Substitutions in a minibinder against SecB

The target was the preprotein translocase subunit SecB from Flavonifractor plautii, possibly just one domain of it.

Target sequence: MQSSAFQFKTPVMRKAVFQVNEGFQNEDGGIEMPASISTRRCVDDDASTAYVEIEVLVGEKTKKYPFYAAVSYGADFRWKPGTFDGERLERLLSQNAPALLLGYVRVAIATLTNFSPYPSYNLPFVDLTKEMQQNS

Starting binder, 64 residues: GPLYSVENPGLPLDDPDSPPPLTVTIIALSEAEAAEAEETARRLVADHDREVAEQRREKDEWQQ

The site ran along the target's strand and loop residues from Ser4 to Glu22, beside a helical face bearing Thr111, Leu112 and Phe115. The binder lay against it with its second strand, a helix and a C-terminal tail. All structures and binding effects were predicted by computer, and none was measured. Every substitution below was in the binder.

1. Glu58Ile was expected to be a much weaker binder than the start, and could not be placed reliably. Glu58, in the tail, had touched target Lys9 and hydrogen-bonded to Thr10, including its backbone. A hydrocarbon side chain probably suited this polar spot badly.

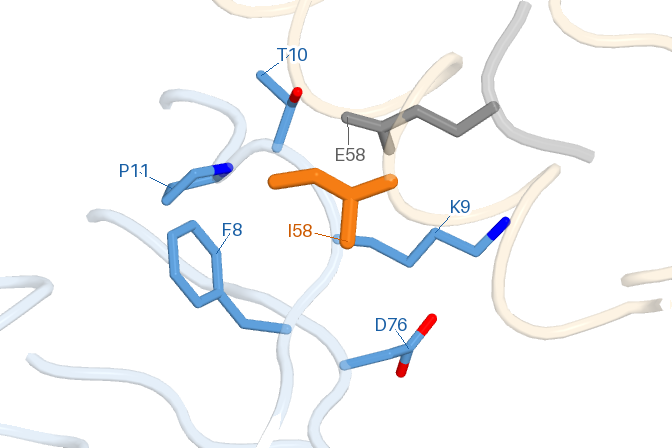
Glu58Ile overlaid on the parent pose near target Lys9 and Thr10, with the old side chain gray, the new one orange and target residues blue. These views use one predicted model apiece and draw its polar contacts as dashes; some don't hold up in repeat predictions, and the text doesn't count them.

2. Ile27Val/Glu61Asn greatly weakened predicted binding, leaving no dependable pose. Strand residue Ile27 had made a backbone bond to target Phe18, which valine could also make, and tail residue Glu61 had only grazed target Lys9. These contacts did not explain the loss.

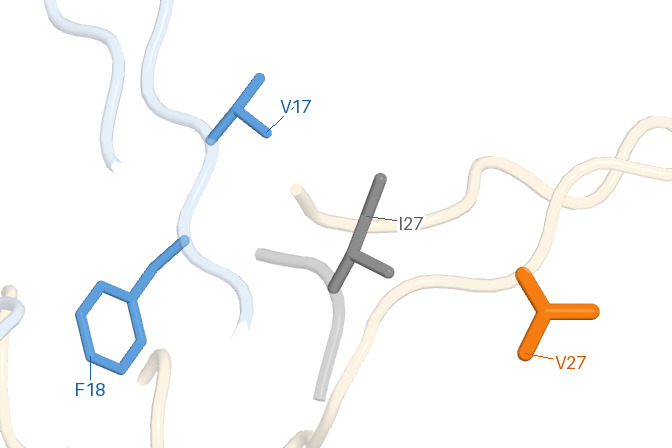
Ile27Val overlaid on the parent pose beside target Val17 and Phe18.

3. Glu51Asp/Glu61Leu was a poorer predicted binder, with an uncertain placement. From the helix, Glu51 had hydrogen-bonded to target Tyr73 and the Met13 backbone. Aspartate may have been too short to reach them, though leucine near target Lys9 could also have hurt.

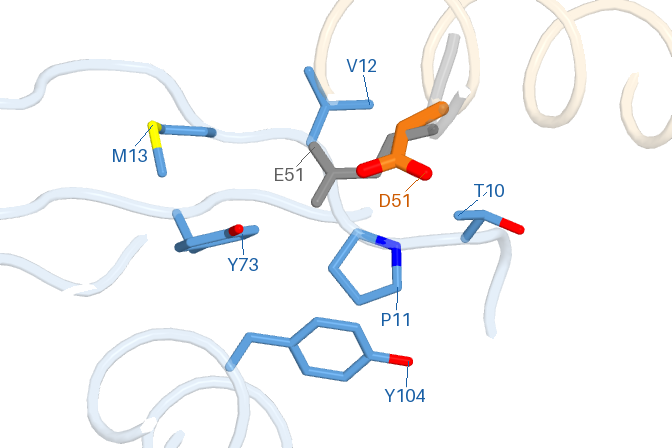
Glu51Asp near target Val12, Met13 and Tyr73.

4. Ala37Ser/Gln55Glu was expected to reduce affinity sharply, and no trustworthy pose emerged. In the helix, Ala37 had rested on target Phe115, and Gln55 had bonded to the target's Thr10 backbone. A hydroxyl against the ring, or loss of the amide donor, might have been responsible.

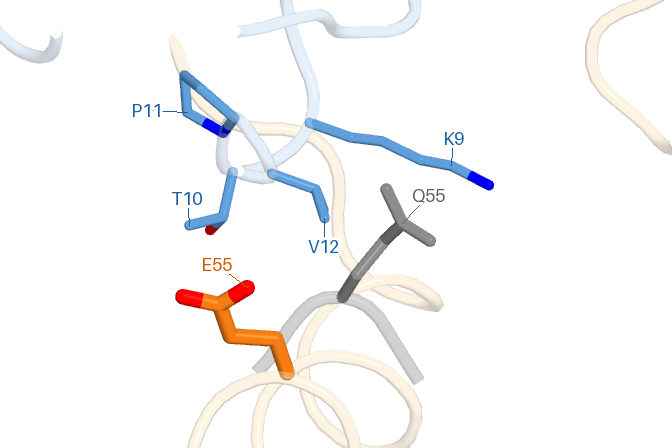
Gln55Glu near target Lys9 and Thr10.

5. His48Arg made the modelled interaction stronger, and the mutant became the parent sequence. Histidine at this helix position had scarcely reached target Val12 and Met13, whereas arginine lay against both. Its greater length may have helped.

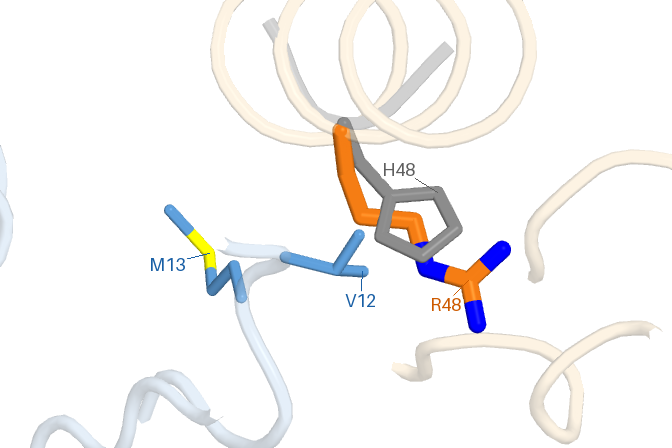
His48Arg beside target Val12 and Met13.

6. With Leu29Pro/Glu36Ala, predicted binding was weaker. Just beyond the strand, proline kept leucine's contact with target Val20 but lost Glu22, while helix residue 36 still met target Phe115. Farther away, binder Gln55, Lys59 and Gln63 lost hydrogen bonds to the target's Phe8–Thr10 stretch, which perhaps outweighed a new bond from binder Trp62 to target Arg78.

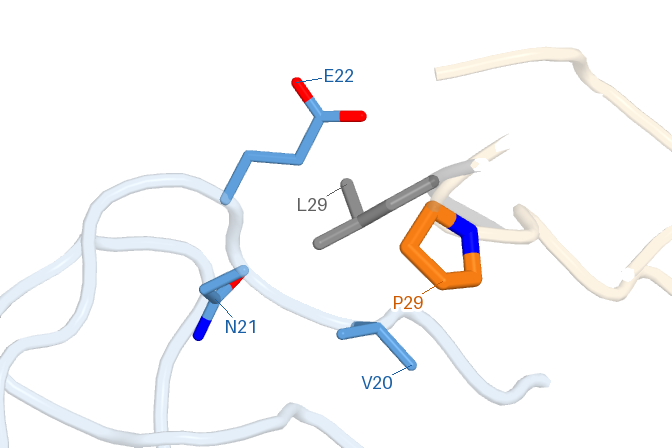
Leu29Pro beside target Val20 and Glu22.

7. Leu44Trp/Glu61Asp was expected to enhance affinity, and both substitutions were kept. Tryptophan in the helix retained leucine's contacts with target Met13, Thr111 and Leu112 and added Ala16 and Ala108, plausibly filling the hydrophobic space between the target's strand and helix. Binder Asp61 and Glu58 also gained backbone bonds to target Lys9, so neither substitution could take sole credit.

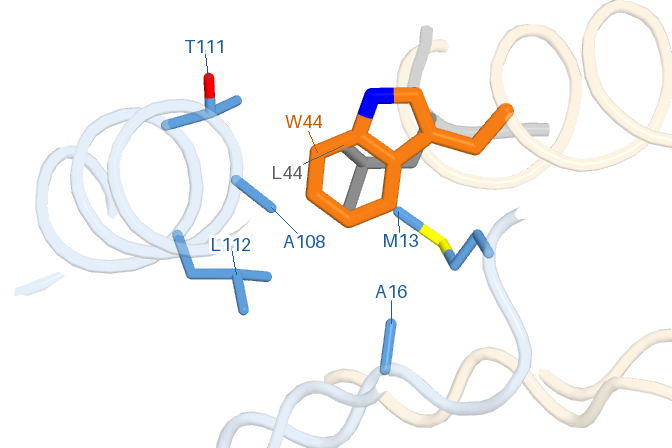
Leu44Trp among target Met13, Ala16, Ala108, Thr111 and Leu112.

8. Leu11Gln/Glu51His was a far poorer predicted binder and had no reliable pose. Loop residue Leu11 had made no consistent target contact, while Glu51 now lay against target Thr10. Histidine may have fitted badly there, but an effect of glutamine on the binder's fold remained possible.

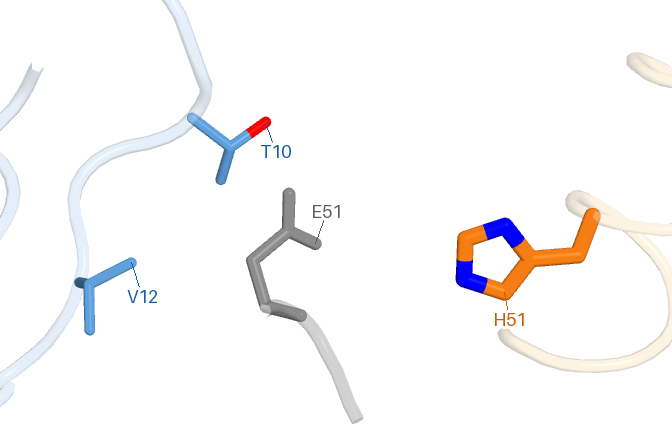
Glu51His overlaid on the parent pose near target Thr10 and Val12.

9. Leu22Tyr was expected to be a weaker binder. In the loop before the strand, leucine had nestled against target Met13, Arg14 and Lys15, whereas tyrosine kept only Arg14. The rigid ring apparently fitted less well, despite a new backbone bond between binder Thr23 and target Ala16.

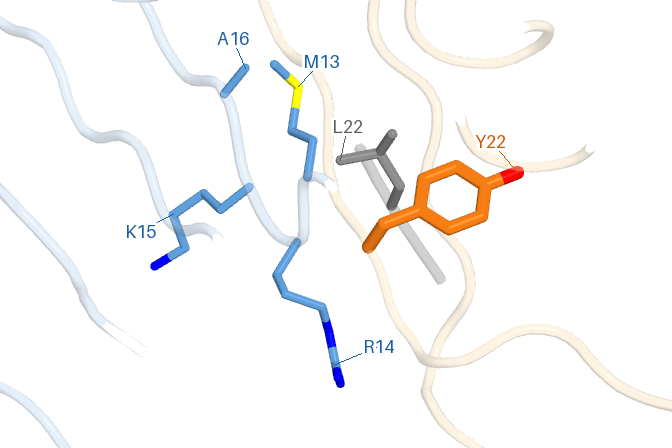
Leu22Tyr beside target Met13, Arg14 and Lys15.

10. Thr25Val/Ala28Val/Leu29Pro/Thr40Val gave stronger predicted binding and became the parent sequence. In the strand, Val25 preserved the backbone bonds to target Ala16 and Phe18, and Val28 reached target Phe18 and Phe115, where alanine had made no lasting contact. Pro29 kept target Val20 and added Pro117, while helix residue 40 shifted from target Phe115 to Thr111. Valine favors strands and suits nonpolar surfaces, which could explain the gain, but no substitution was isolated. Pro29 had also appeared in mutant 6, so its own effect was unclear.

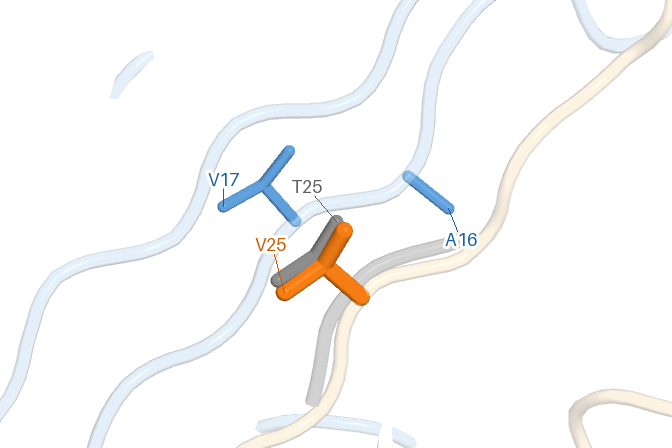
Thr25Val beside target Ala16 and Val17.

11. Ile27Asp/Glu51Ile made the modelled interaction much weaker, with no credible pose. Ile27 had by then paired with the backbone of target Phe18 and Val20 and leaned on Gln19. Aspartate, a poor strand former, may have upset this pairing, while isoleucine removed the carboxylate beside target Thr10.

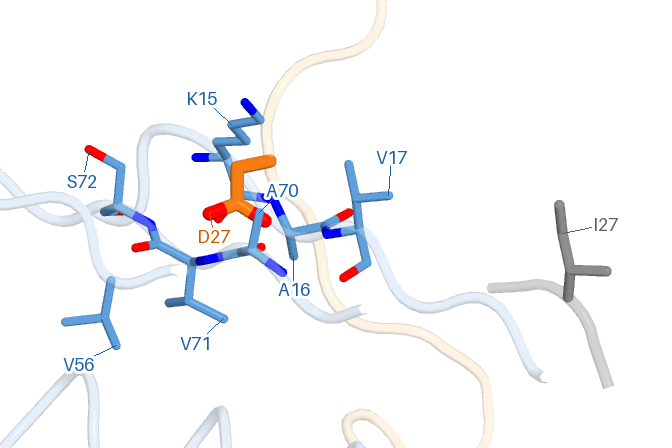
Ile27Asp overlaid on the parent pose, with target Lys15, Ala16 and Val17 among the residues drawn.

12. Gln64His left predicted binding essentially unchanged and was not kept. The terminal residue still touched target Ser4 and added Ser3, suggesting that extra contact at this fringe mattered little.

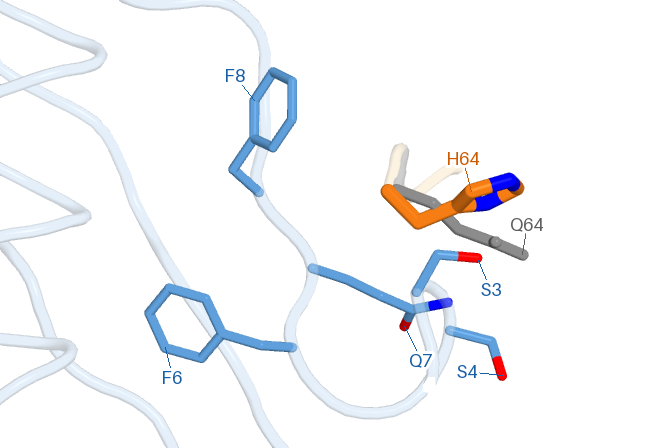
Gln64His near target Ser3 and Ser4.

13. Thr23Ser/Glu36Arg was about as good a predicted binder as the parent sequence, which stayed in place. Strand residue 23 brushed target Ala16 either way, and arginine met target Phe115 as glutamate had. The sign of the charge at 36 seemed unimportant.

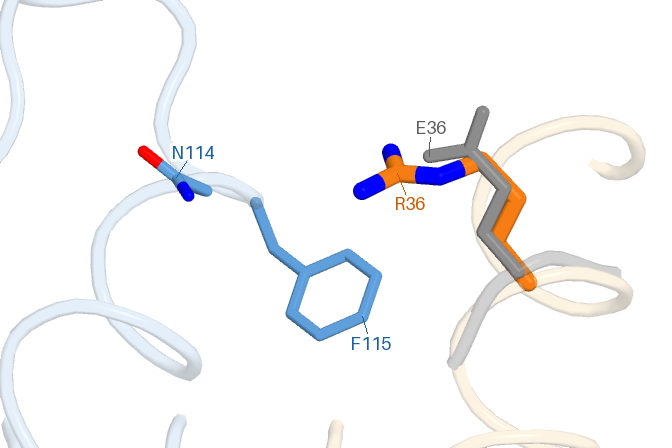
Glu36Arg beside target Asn114 and Phe115.

14. Ile27Val alone was expected to leave affinity much the same and was not adopted. Valine, also β-branched, preserved the backbone bonds to target Phe18 and Val20 and the contact with Gln19. This cast suspicion on Glu61Asn in mutant 2, although the parent sequence had since changed.

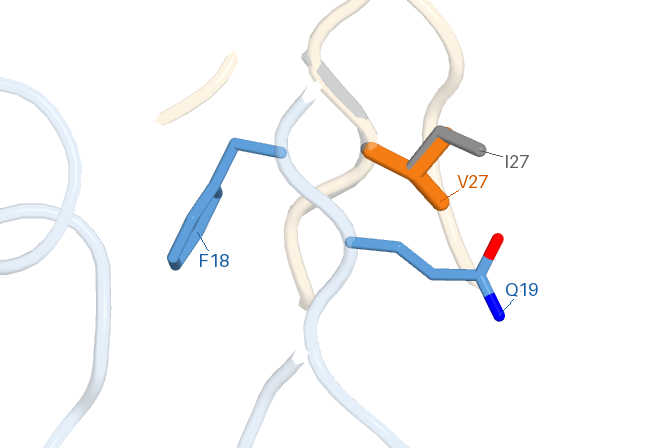
Ile27Val beside target Phe18 and Gln19.

15. For Glu36Tyr/Arg48Ile, predicted binding was far weaker. Tyrosine still met target Phe115, and isoleucine touched target Val12 and Met13 while removing a positive charge near target Arg14. Binder Val40 traded target Thr111 for Phe115, and Asp61 lost its bond to target Lys9. These shifts hardly explained so large a drop, but suggested that nonpolar contact at 48 was not enough.

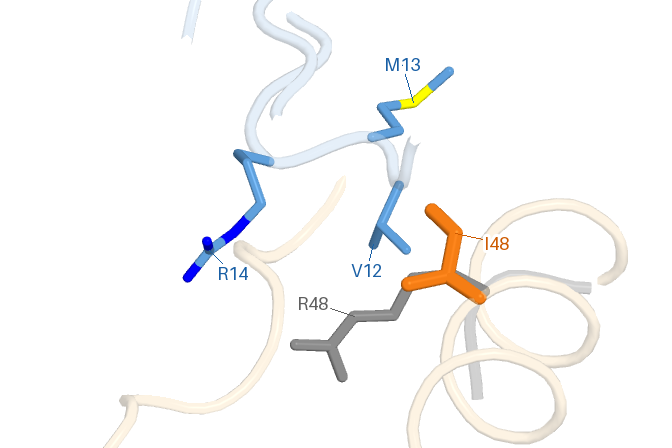
Arg48Ile near target Val12, Met13 and Arg14.

16. Val24Pro/Glu58Leu was expected to be a much weaker binder, and its pose was unresolved. Val24 had rested on target Ala16, and Glu58 had made a backbone bond to target Lys9. Proline could have distorted the strand, while leucine echoed the hydrophobic substitution of mutant 1.

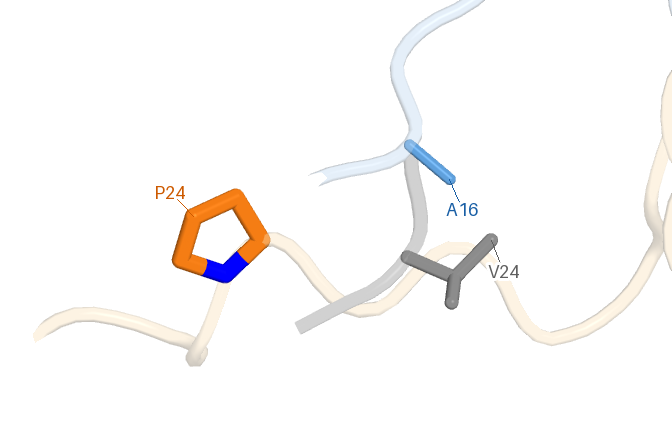
Val24Pro overlaid on the parent pose beside target Ala16.

17. Ile27Glu/Glu33Val/Glu36Ile/Gln63Met was expected to reduce affinity greatly, again without a reliable pose. It put a charge in the pairing strand and two β-branched residues in the helix near target Phe115. Methionine also lacked the amide of Gln63, which had hydrogen-bonded to target Thr10. Any of these might have contributed.

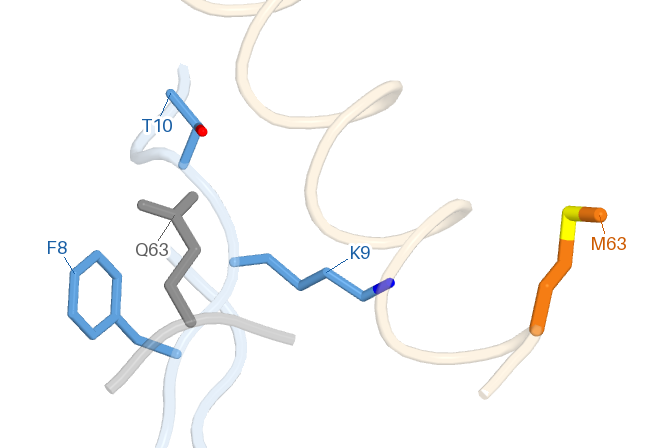
Gln63Met overlaid on the parent pose near target Phe8, Lys9 and Thr10.

18. Pro9Glu/Thr23Ser was a better predicted binder, and both substitutions were kept. Residue 9, in the first strand, had no persistent target contact before or after, and Ser23 only skimmed target Lys15 and Ala16. Binder Arg48 and Val52 even lost contact with target Val12, so the interface did not explain the gain. Removing proline may have steadied the binder's own strand.

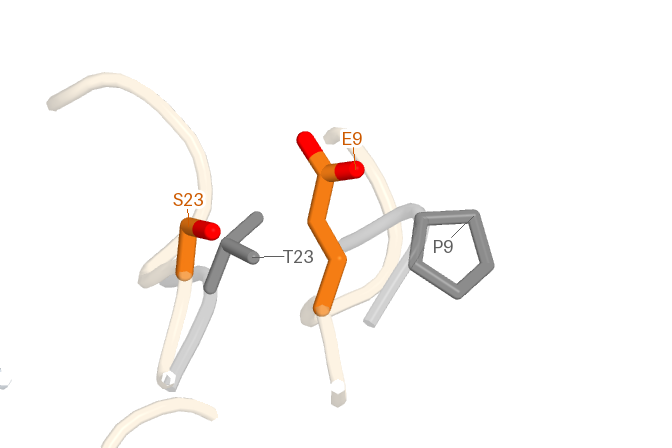
Pro9Glu and Thr23Ser, with no target residue close enough to be drawn.

Mutant 18 was the best overall, a far stronger predicted binder than the start, with a confidently modelled interface. It carried Pro9Glu/Thr23Ser/Thr25Val/Ala28Val/Leu29Pro/Thr40Val/Leu44Trp/His48Arg/Glu61Asp.

Final sequence: GPLYSVENEGLPLDDPDSPPPLSVVIIVPSEAEAAEAEEVARRWVADRDREVAEQRREKDDWQQ

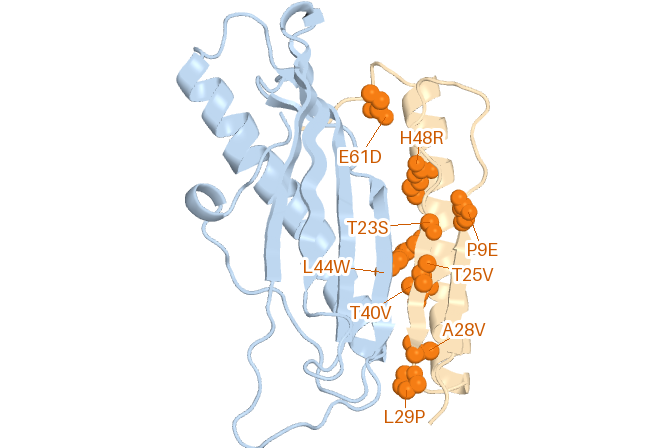
The final complex, with the target pale blue, the binder pale orange and side chains that differ from the start as orange spheres.

Taken together, the predictions favored a binder strand paired through residues 25 and 27 with target Ala16, Phe18 and Val20, with valine or isoleucine at those positions and leucine rather than tyrosine at 22. The target's hydrophobic patch around Met13, Phe18, Thr111, Leu112 and Phe115 was best served by nonpolar binder residues: Ile26, Val28, Ala37, Val40 and the bulky Trp44. Toward target Phe8–Val12, the preference was for polar residues, namely binder Arg48, Glu51, Gln55, Glu58, Asp61 and Gln63, alongside Trp62, which lay against target Phe8 and Phe77 but was never varied. The predictions argued against a hydrophobic residue at 58 and, less firmly because these came with other substitutions, against replacing Glu51 or putting proline at 24 or an acid at 27.